# Side-chain changes in a nanobody against a Leptospira WGR domain protein

The target was a WGR domain protein from Leptospira, possibly a single domain of it: MKHHLTYKDDKSDKFWNIEVSGTSFTVTYGKTGTAGQTSVKDFDTEEKCLKEVQKLLSEKLKKGYMEGEERASSAPVAKKMHRRKSRR

The starting nanobody, numbered sequentially along the chain: QVQLVESGGGLVQAGGSLRLSCAASGRTSSISWMGWFRQAQGKEREFVATINWSNRRPYYTNSVKGRFTISRDDATNTVYLQMNSLKPEDTAIYYCAALLRRGPDMTVGIDEMDYWGQGTQVTVSS

Predicted starting complex, target first:
Amino acid sequence: MKHHLTYKDDKSDKFWNIEVSGTSFTVTYGKTGTAGQTSVKDFDTEEKCLKEVQKLLSEKLKKGYMEGEERASSAPVAKKMHRRKSRR
Amino acid sequence: QVQLVESGGGLVQAGGSLRLSCAASGRTSSISWMGWFRQAQGKEREFVATINWSNRRPYYTNSVKGRFTISRDDATNTVYLQMNSLKPEDTAIYYCAALLRRGPDMTVGIDEMDYWGQGTQVTVSS
Repeated sequence: MKHHLTYKDDKSDKFWNIEVSGTSFTVTYGKTGTAGQTSVKDFDTEEKCLKEVQKLLSEKLKKGYMEGEERASSAPVAKKMHRRKSRR
Repeated sequence: QVQLVESGGGLVQAGGSLRLSCAASGRTSSISWMGWFRQAQGKEREFVATINWSNRRPYYTNSVKGRFTISRDDATNTVYLQMNSLKPEDTAIYYCAALLRRGPDMTVGIDEMDYWGQGTQVTVSS
């Protein structure tokens, strides 16, 4: 499961990516166009990992981050629904 | 306390390979993660790779995936970074770092590491 989020306004142009692997996730973040920083968090269960991922996604979206066009969310359906092919 | 000693840095031409080693000593029984960070001149120190000590699962920053491999020697508290297909932008001081176990939900990243090595210089000429 991967999510690519961006935030852009007059002062900022930055990204935030999260990728889940089993019981862990990796976040990469920084100024758009740079490698950014990377953090890894590990959990004792997949359930705890996914719960934290959903929490972080919610927080970023509330702060004004937008789902990136380069990757659709894990749900193949959401916001781009006048398109249909990408996950569907 | 834990001491980390890196070795294996040097000068190499683009396309070449180097293998870094990091030996951990001291009170190492609580190590939960080890990893590599790097700092190029004029830039912030950045994450390169980490390995979970118990399950040996590796994680990499995107720019090194497919070229670098982090591994652990099963017999020792030594971690390696095999660096292949080196590019000039890989030039940096490479730092080994260790994170001690504090609980079930650990974050690994530049601000979380407990111990750092002294660093070893890797220079990739074009």

All structures and binding outcomes here were predicted by computation, and none was measured in an assay.

1. Upon N52S+V108I, the complex was predicted to form more readily than with the starting design. In CDR2, Asn52 had grazed the target's Asp42, whereas serine made no lasting contact. In CDR3, Ile108 kept valine's backbone hydrogen bond to the target's Val40 and added side-chain packing against it. The extra nonpolar contact plausibly helped, though neither change was tested alone. This variant became the incumbent, the design to beat.

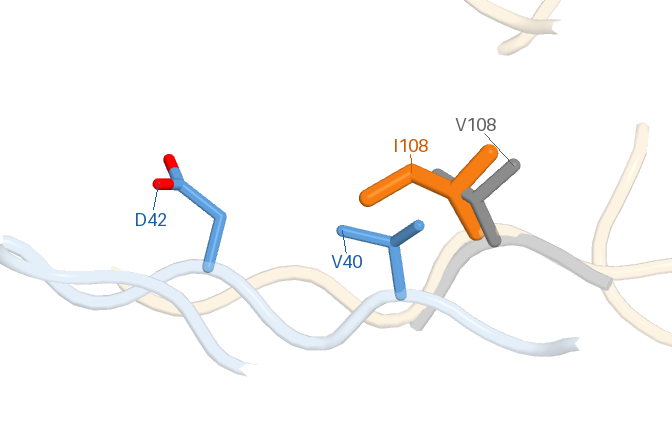
V108I beside the target's Val40 and Asp42, with the old side chain gray, the new one orange and target residues blue. The close-ups each come from a single predicted structure, whose polar contacts are dashed; the discussion ignores those that don't recur across predictions.

2. In the Y59K+G109N variant, the binder's predicted hold was far weaker, and the incumbent stayed. Tyr59 in CDR2 had hydrogen-bonded to the target's Ser24 and rested against Ser24 and Val40, a double role that flexible, charged lysine would struggle to fill. Gly109 in CDR3 had brushed the target's Thr38 and Ser39. The variant could not be placed reliably, so its new contacts were unknown.

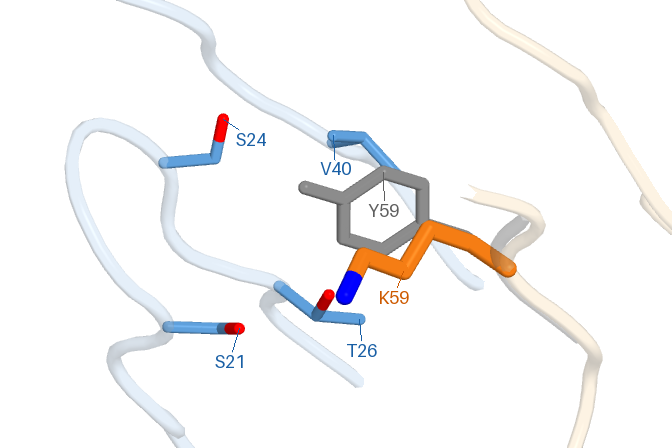
Y59K laid onto the earlier design's pose, near the target's Ser21, Ser24, Thr26 and Val40.

3. For M106H+G109N, computed affinity fell far below the incumbent's, with no dependable pose. Met106 in CDR3 had made a backbone-to-backbone hydrogen bond with the target's Asp42, which histidine could in principle also make. G109N had now appeared in two rejected variants, hinting that a side chain there might crowd the interface or strain the loop.

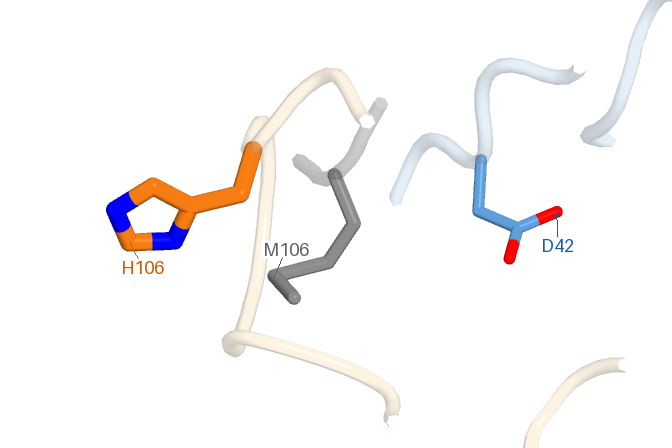
M106H beside the target's Asp42.

4. I108L in the binder produced far looser predicted binding than the incumbent, and no trustworthy pose. Leucine is as large and nonpolar as isoleucine, but isoleucine and valine branch at the beta carbon, which favors an extended backbone. That shape may have supported the backbone pairing with the target's Val40. Isoleucine was kept.

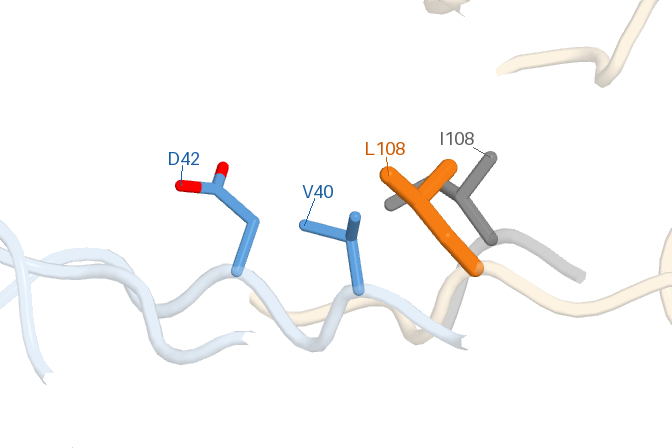
I108L laid onto the earlier design's pose, near the target's Val40 and Asp42.

5. With Y59F+G109R, the binder was predicted to bind far less tightly, without a well-defined pose, and the pair was dropped. Phenylalanine retained the ring but lacked the hydroxyl suited to the target's Ser24. Arginine put a long, charged side chain where glycine had skirted the target's Thr38 and Ser39. Either could have been responsible.

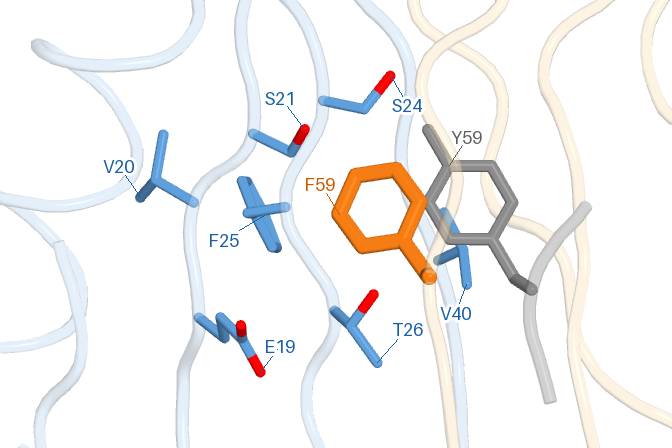
Y59F among target residues including Ser21, Ser24, Thr26 and Val40.

6. Upon S32A, the modelled complex formed more readily, and this variant became the incumbent. Neither serine nor alanine at this CDR1 position touched the target consistently, so the contacts did not explain the gain. An indirect effect on loop shape was possible.

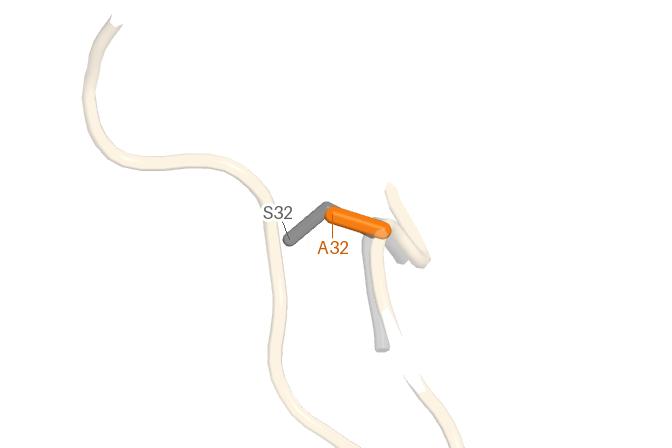
S32A, with no target residue near enough to be drawn.

7. In the M106V+T107V variant, the predicted hold was far weaker, and neither change was kept. In CDR3, Met106 had paired with the backbone of the target's Asp42, while Thr107 had lightly touched the target's Val40 and Lys41. The valines shortened one side chain and removed the other's hydroxyl, but the pose was too uncertain to show which mattered.

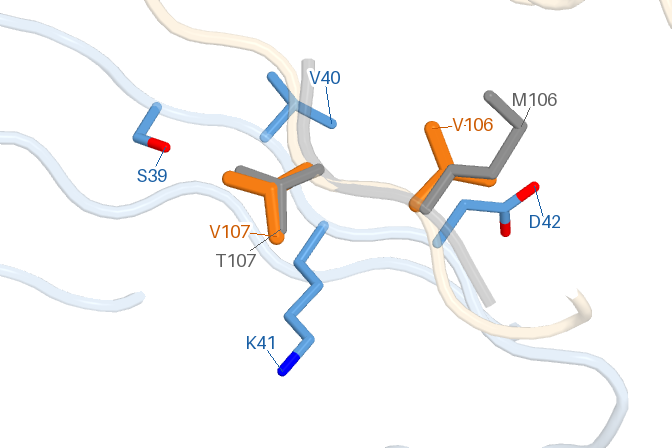
M106V+T107V alongside the target's Ser39, Val40, Lys41 and Asp42.

8. For Y59H+P104L+D105N+I110P, predicted affinity dropped steeply, leaving the incumbent in place. In CDR3, Pro104 had leaned on the target's Asp44 and Ile110 had grazed its Gln37. Asp105 had contacted the target's Phe43, hydrogen-bonded to the Asp44 backbone and formed a salt bridge with Lys48, despite lying near Asp44's like charge. Asparagine would remove both the repulsion and the salt bridge. With Tyr59 also replaced, two prolines gained or lost and no reliable pose, the cause remained open.

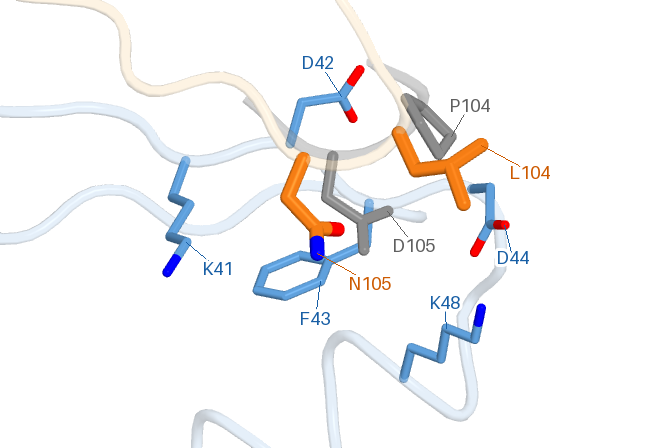
P104L+D105N near the target's Lys41, Asp42, Phe43, Asp44 and Lys48.

9. Y59L+D105N+M106I+G109L produced far looser computed binding than the incumbent and was discarded. Leucine at 59 could not hydrogen-bond through its side chain to the target's Ser24. The CDR3 changes removed the charge facing the target's Lys48, added branching beside its Asp42 and added bulk near its Thr38. No credible pose emerged to separate these effects.

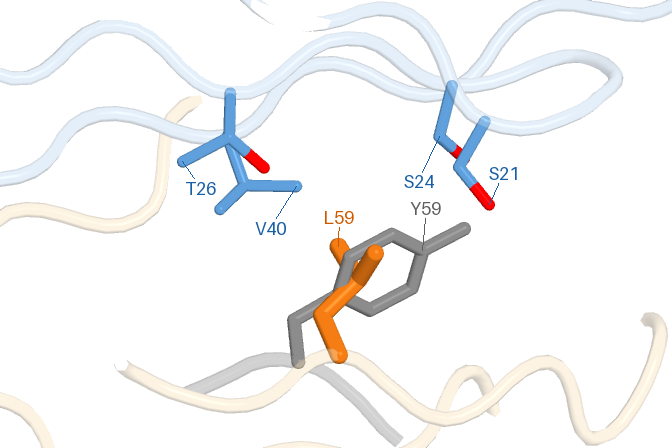
Y59L near the target's Ser21, Ser24, Thr26 and Val40.

10. With D105N+I108S, the binder was expected to bind far less tightly, and the incumbent stood. The model could not settle on a pose. Besides giving up the salt bridge to the target's Lys48, the variant put a small polar residue against its Val40. Serine, like leucine, lacks beta branching, consistent with the shape preference suggested by variant 4.

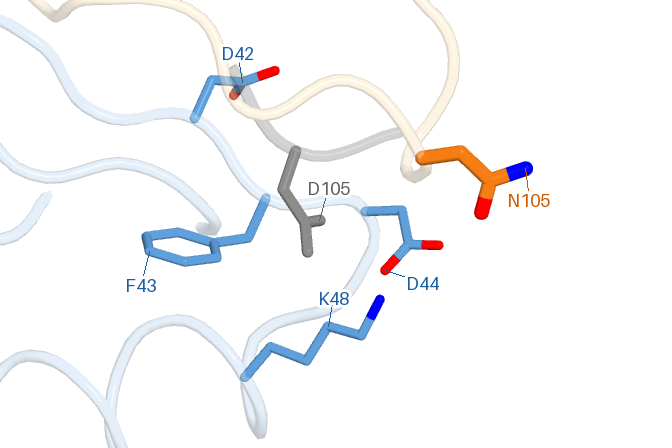
D105N laid onto the earlier design's pose, near the target's Asp42, Phe43, Asp44 and Lys48.

11. Upon Y59T+I108S, the complex was predicted to form far less readily, with no reliable arrangement, and both changes were dropped. Tyr59 and Ile108 had each pressed against the target's Val40, so shrinking both probably left that nonpolar side chain poorly covered. Threonine offered a hydroxyl, but with much less reach toward the target's Ser24.

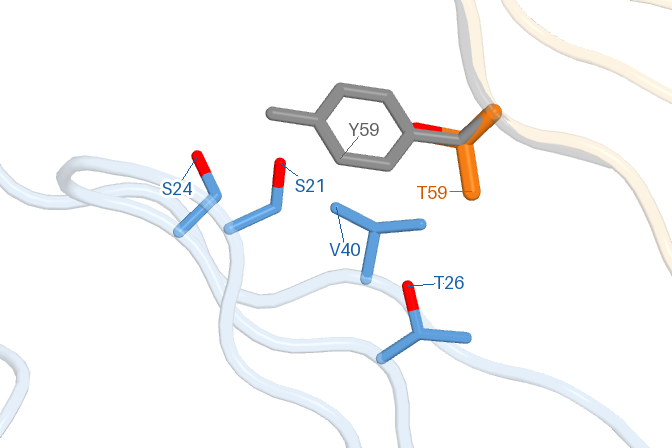
Y59T laid onto the earlier design's pose, near the target's Ser21, Ser24, Thr26 and Val40.

12. In the D105Y+I110V variant, the modelled hold was far weaker, and the incumbent remained. Tyr105 lay against the target's Lys41 and Phe43 but gave up aspartate's hydrogen bond and salt bridge. Val110 lost the faint contact with the target's Gln37. Elsewhere, the binder's framework Phe47 lost a backbone hydrogen bond to Gln37, and its Pro104 came away from the target's Asp44. The bulky ring may have shifted the binder's seating.

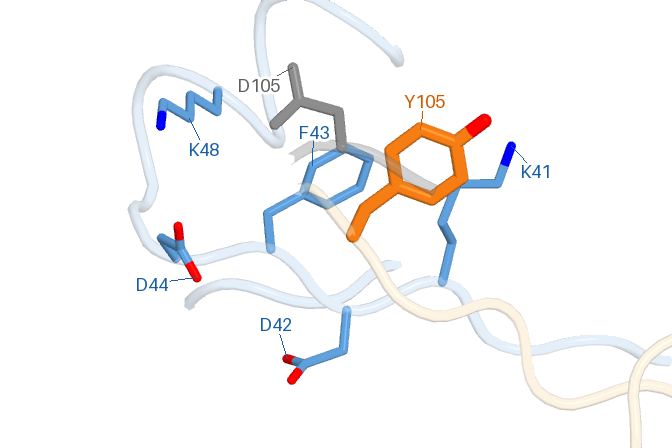
D105Y near the target's Lys41, Asp42, Phe43, Asp44 and Lys48.

13. For T50D+R57I+Y59F+I110T, computed affinity decreased greatly, the pose was unresolved, and nothing was carried forward. In CDR2, the changes removed the side-chain groups with which Arg57 and Tyr59 could hydrogen-bond to the target's Ser21 and Ser24. They also placed a charge where Thr50 had grazed the target's nonpolar Val40. Any of these could have hurt, as could the smaller, polar Thr110 near the target's Gln37.

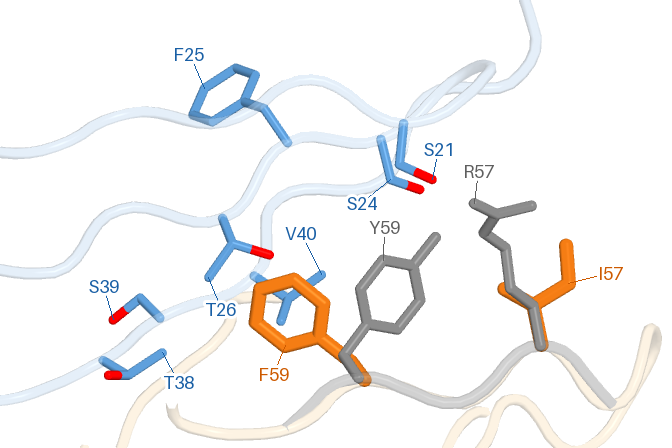
R57I+Y59F laid onto the earlier design's pose, near target residues including Ser21, Ser24 and Val40.

14. T50V+R57Y produced predicted binding about equal to that of the incumbent, which was retained. Val50 touched the target's Val40 as lightly as threonine had, while Tyr57 traded the hydrogen bond to the target's Ser21 for a glancing contact. The binder's Phe47 gained packing against Val40, and its Ile108 gained a backbone hydrogen bond to the target's Ser39. These gains may have offset the loss.

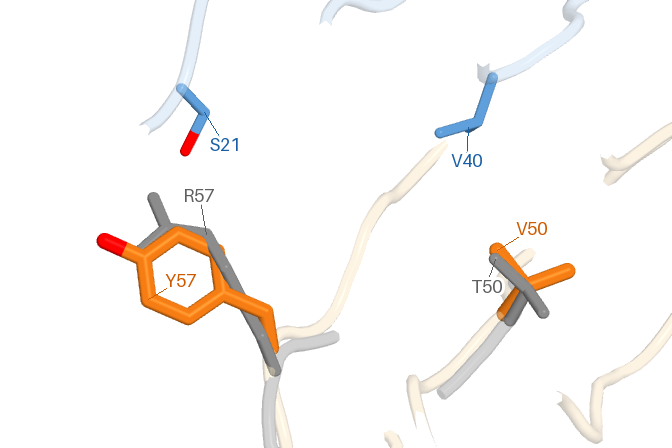
T50V+R57Y near the target's Ser21 and Val40.

15. With S52N+R57K+D105P+I110V, the binder was predicted to bind more tightly, and this variant became the incumbent. Lys57 kept a hydrogen bond to the target's Ser21, added one to its backbone and nestled against it. Pro105 gave up aspartate's polar contacts, escaped the like charge of the target's Asp44 and sat against Lys41 and Phe43. Val110 met the target's Gln37 more fully, and the restored Asn52 again grazed its Asp42. Variant 12 had shared Val110 and the same packing partners at 105, so compact, rigid proline may have suited the loop better than tyrosine, though the changes at 52 and 57 could also explain the difference.

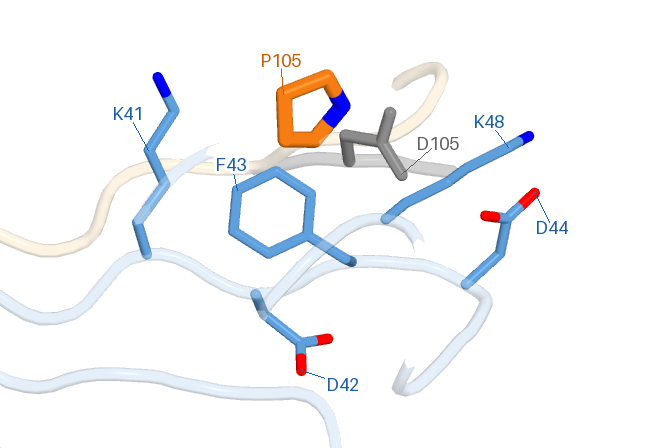
D105P near the target's Lys41, Asp42, Phe43, Asp44 and Lys48.

16. Upon K57N+I108S, the modelled complex formed far less readily and had no dependable pose, so the incumbent stayed. Asparagine was probably too short to reproduce lysine's bonds to the target's Ser21. However, Ser108, opposite the target's Val40, had already featured in two large losses, so the drop could not be pinned on position 57.

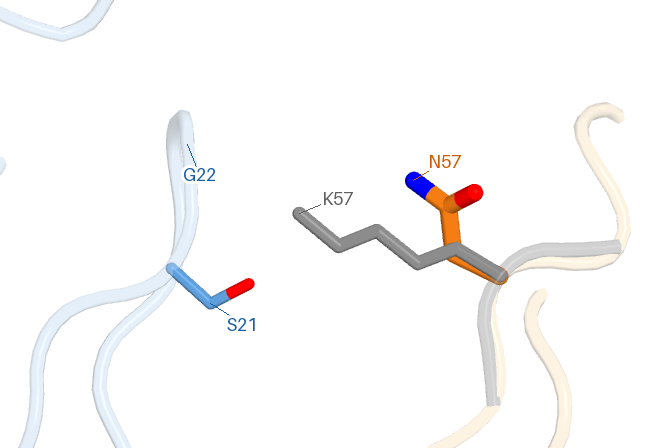
K57N laid onto the earlier design's pose, near the target's Ser21 and Gly22.

17. In the Y59Q+T107D variant, the predicted hold was far weaker, and both changes were rejected. Glutamine could form hydrogen bonds but had no ring to lay against the target's Ser24 and Val40. Aspartate added a charge where Thr107 had skimmed the target's Ser39, Val40 and Lys41. Without a reliable pose, there was no evidence that it paired with that lysine.

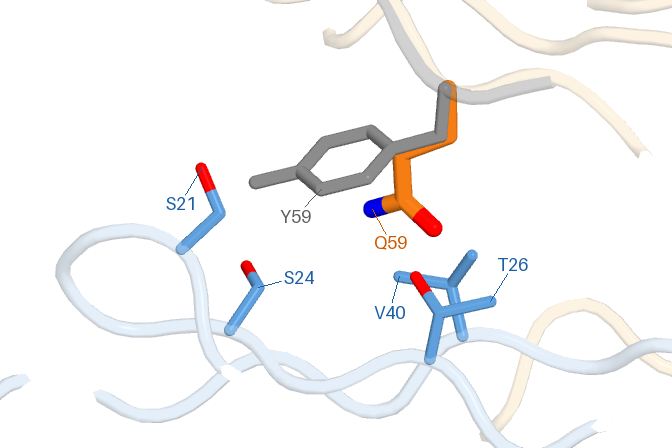
Y59Q laid onto the earlier design's pose, near the target's Ser21, Ser24, Thr26 and Val40.

The best design was variant 15, carrying S32A+R57K+D105P+V108I+I110V relative to the start. Its predicted binding was far better than the starting design's, and its interface was modelled with confidence: QVQLVESGGGLVQAGGSLRLSCAASGRTSSIAWMGWFRQAQGKEREFVATINWSNRKPYYTNSVKGRFTISRDDATNTVYLQMNSLKPEDTAIYYCAALLRRGPPMTIGVDEMDYWGQGTQVTVSS

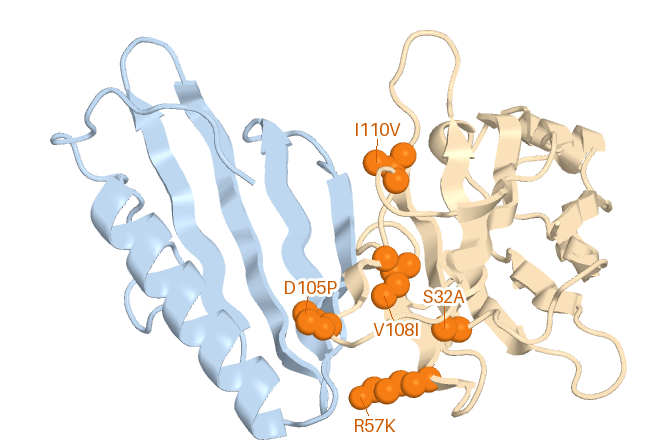
The final complex, with the target pale blue, the binder pale orange and side chains that differ from the start as orange spheres.

The predictions favored a CDR3 that ran along the target's strand, with Met106 and Ile108 bonding to the backbones of Asp42 and Val40. Position 108 appeared to need a nonpolar, beta-branched side chain. The binder's Pro104 and Pro105 covered the target's Asp44, Lys41 and Phe43, while Val110 met Gln37. In CDR2, the predictions favored a long hydrogen-bond donor, Lys57, at the target's Ser21, and a ring with a hydroxyl, Tyr59, over its Ser24 and Val40. CDR1 supplied Trp33 against the target's Asp42 and did better with alanine at 32.

The framework contributed through positions that were never varied. Arg45 and Phe47 hydrogen-bonded to the target's Gln37, Phe47 also lay against its Thr38 and Val40, Thr61 hydrogen-bonded to its Thr38, and Lys65 formed a salt bridge with its Glu19.

The predictions argued most directly against leucine at 108. They also disfavored serine there, tyrosine or asparagine at 105, and replacing Tyr59, Met106, Thr107 or Gly109, although each of those changes was tried only alongside others.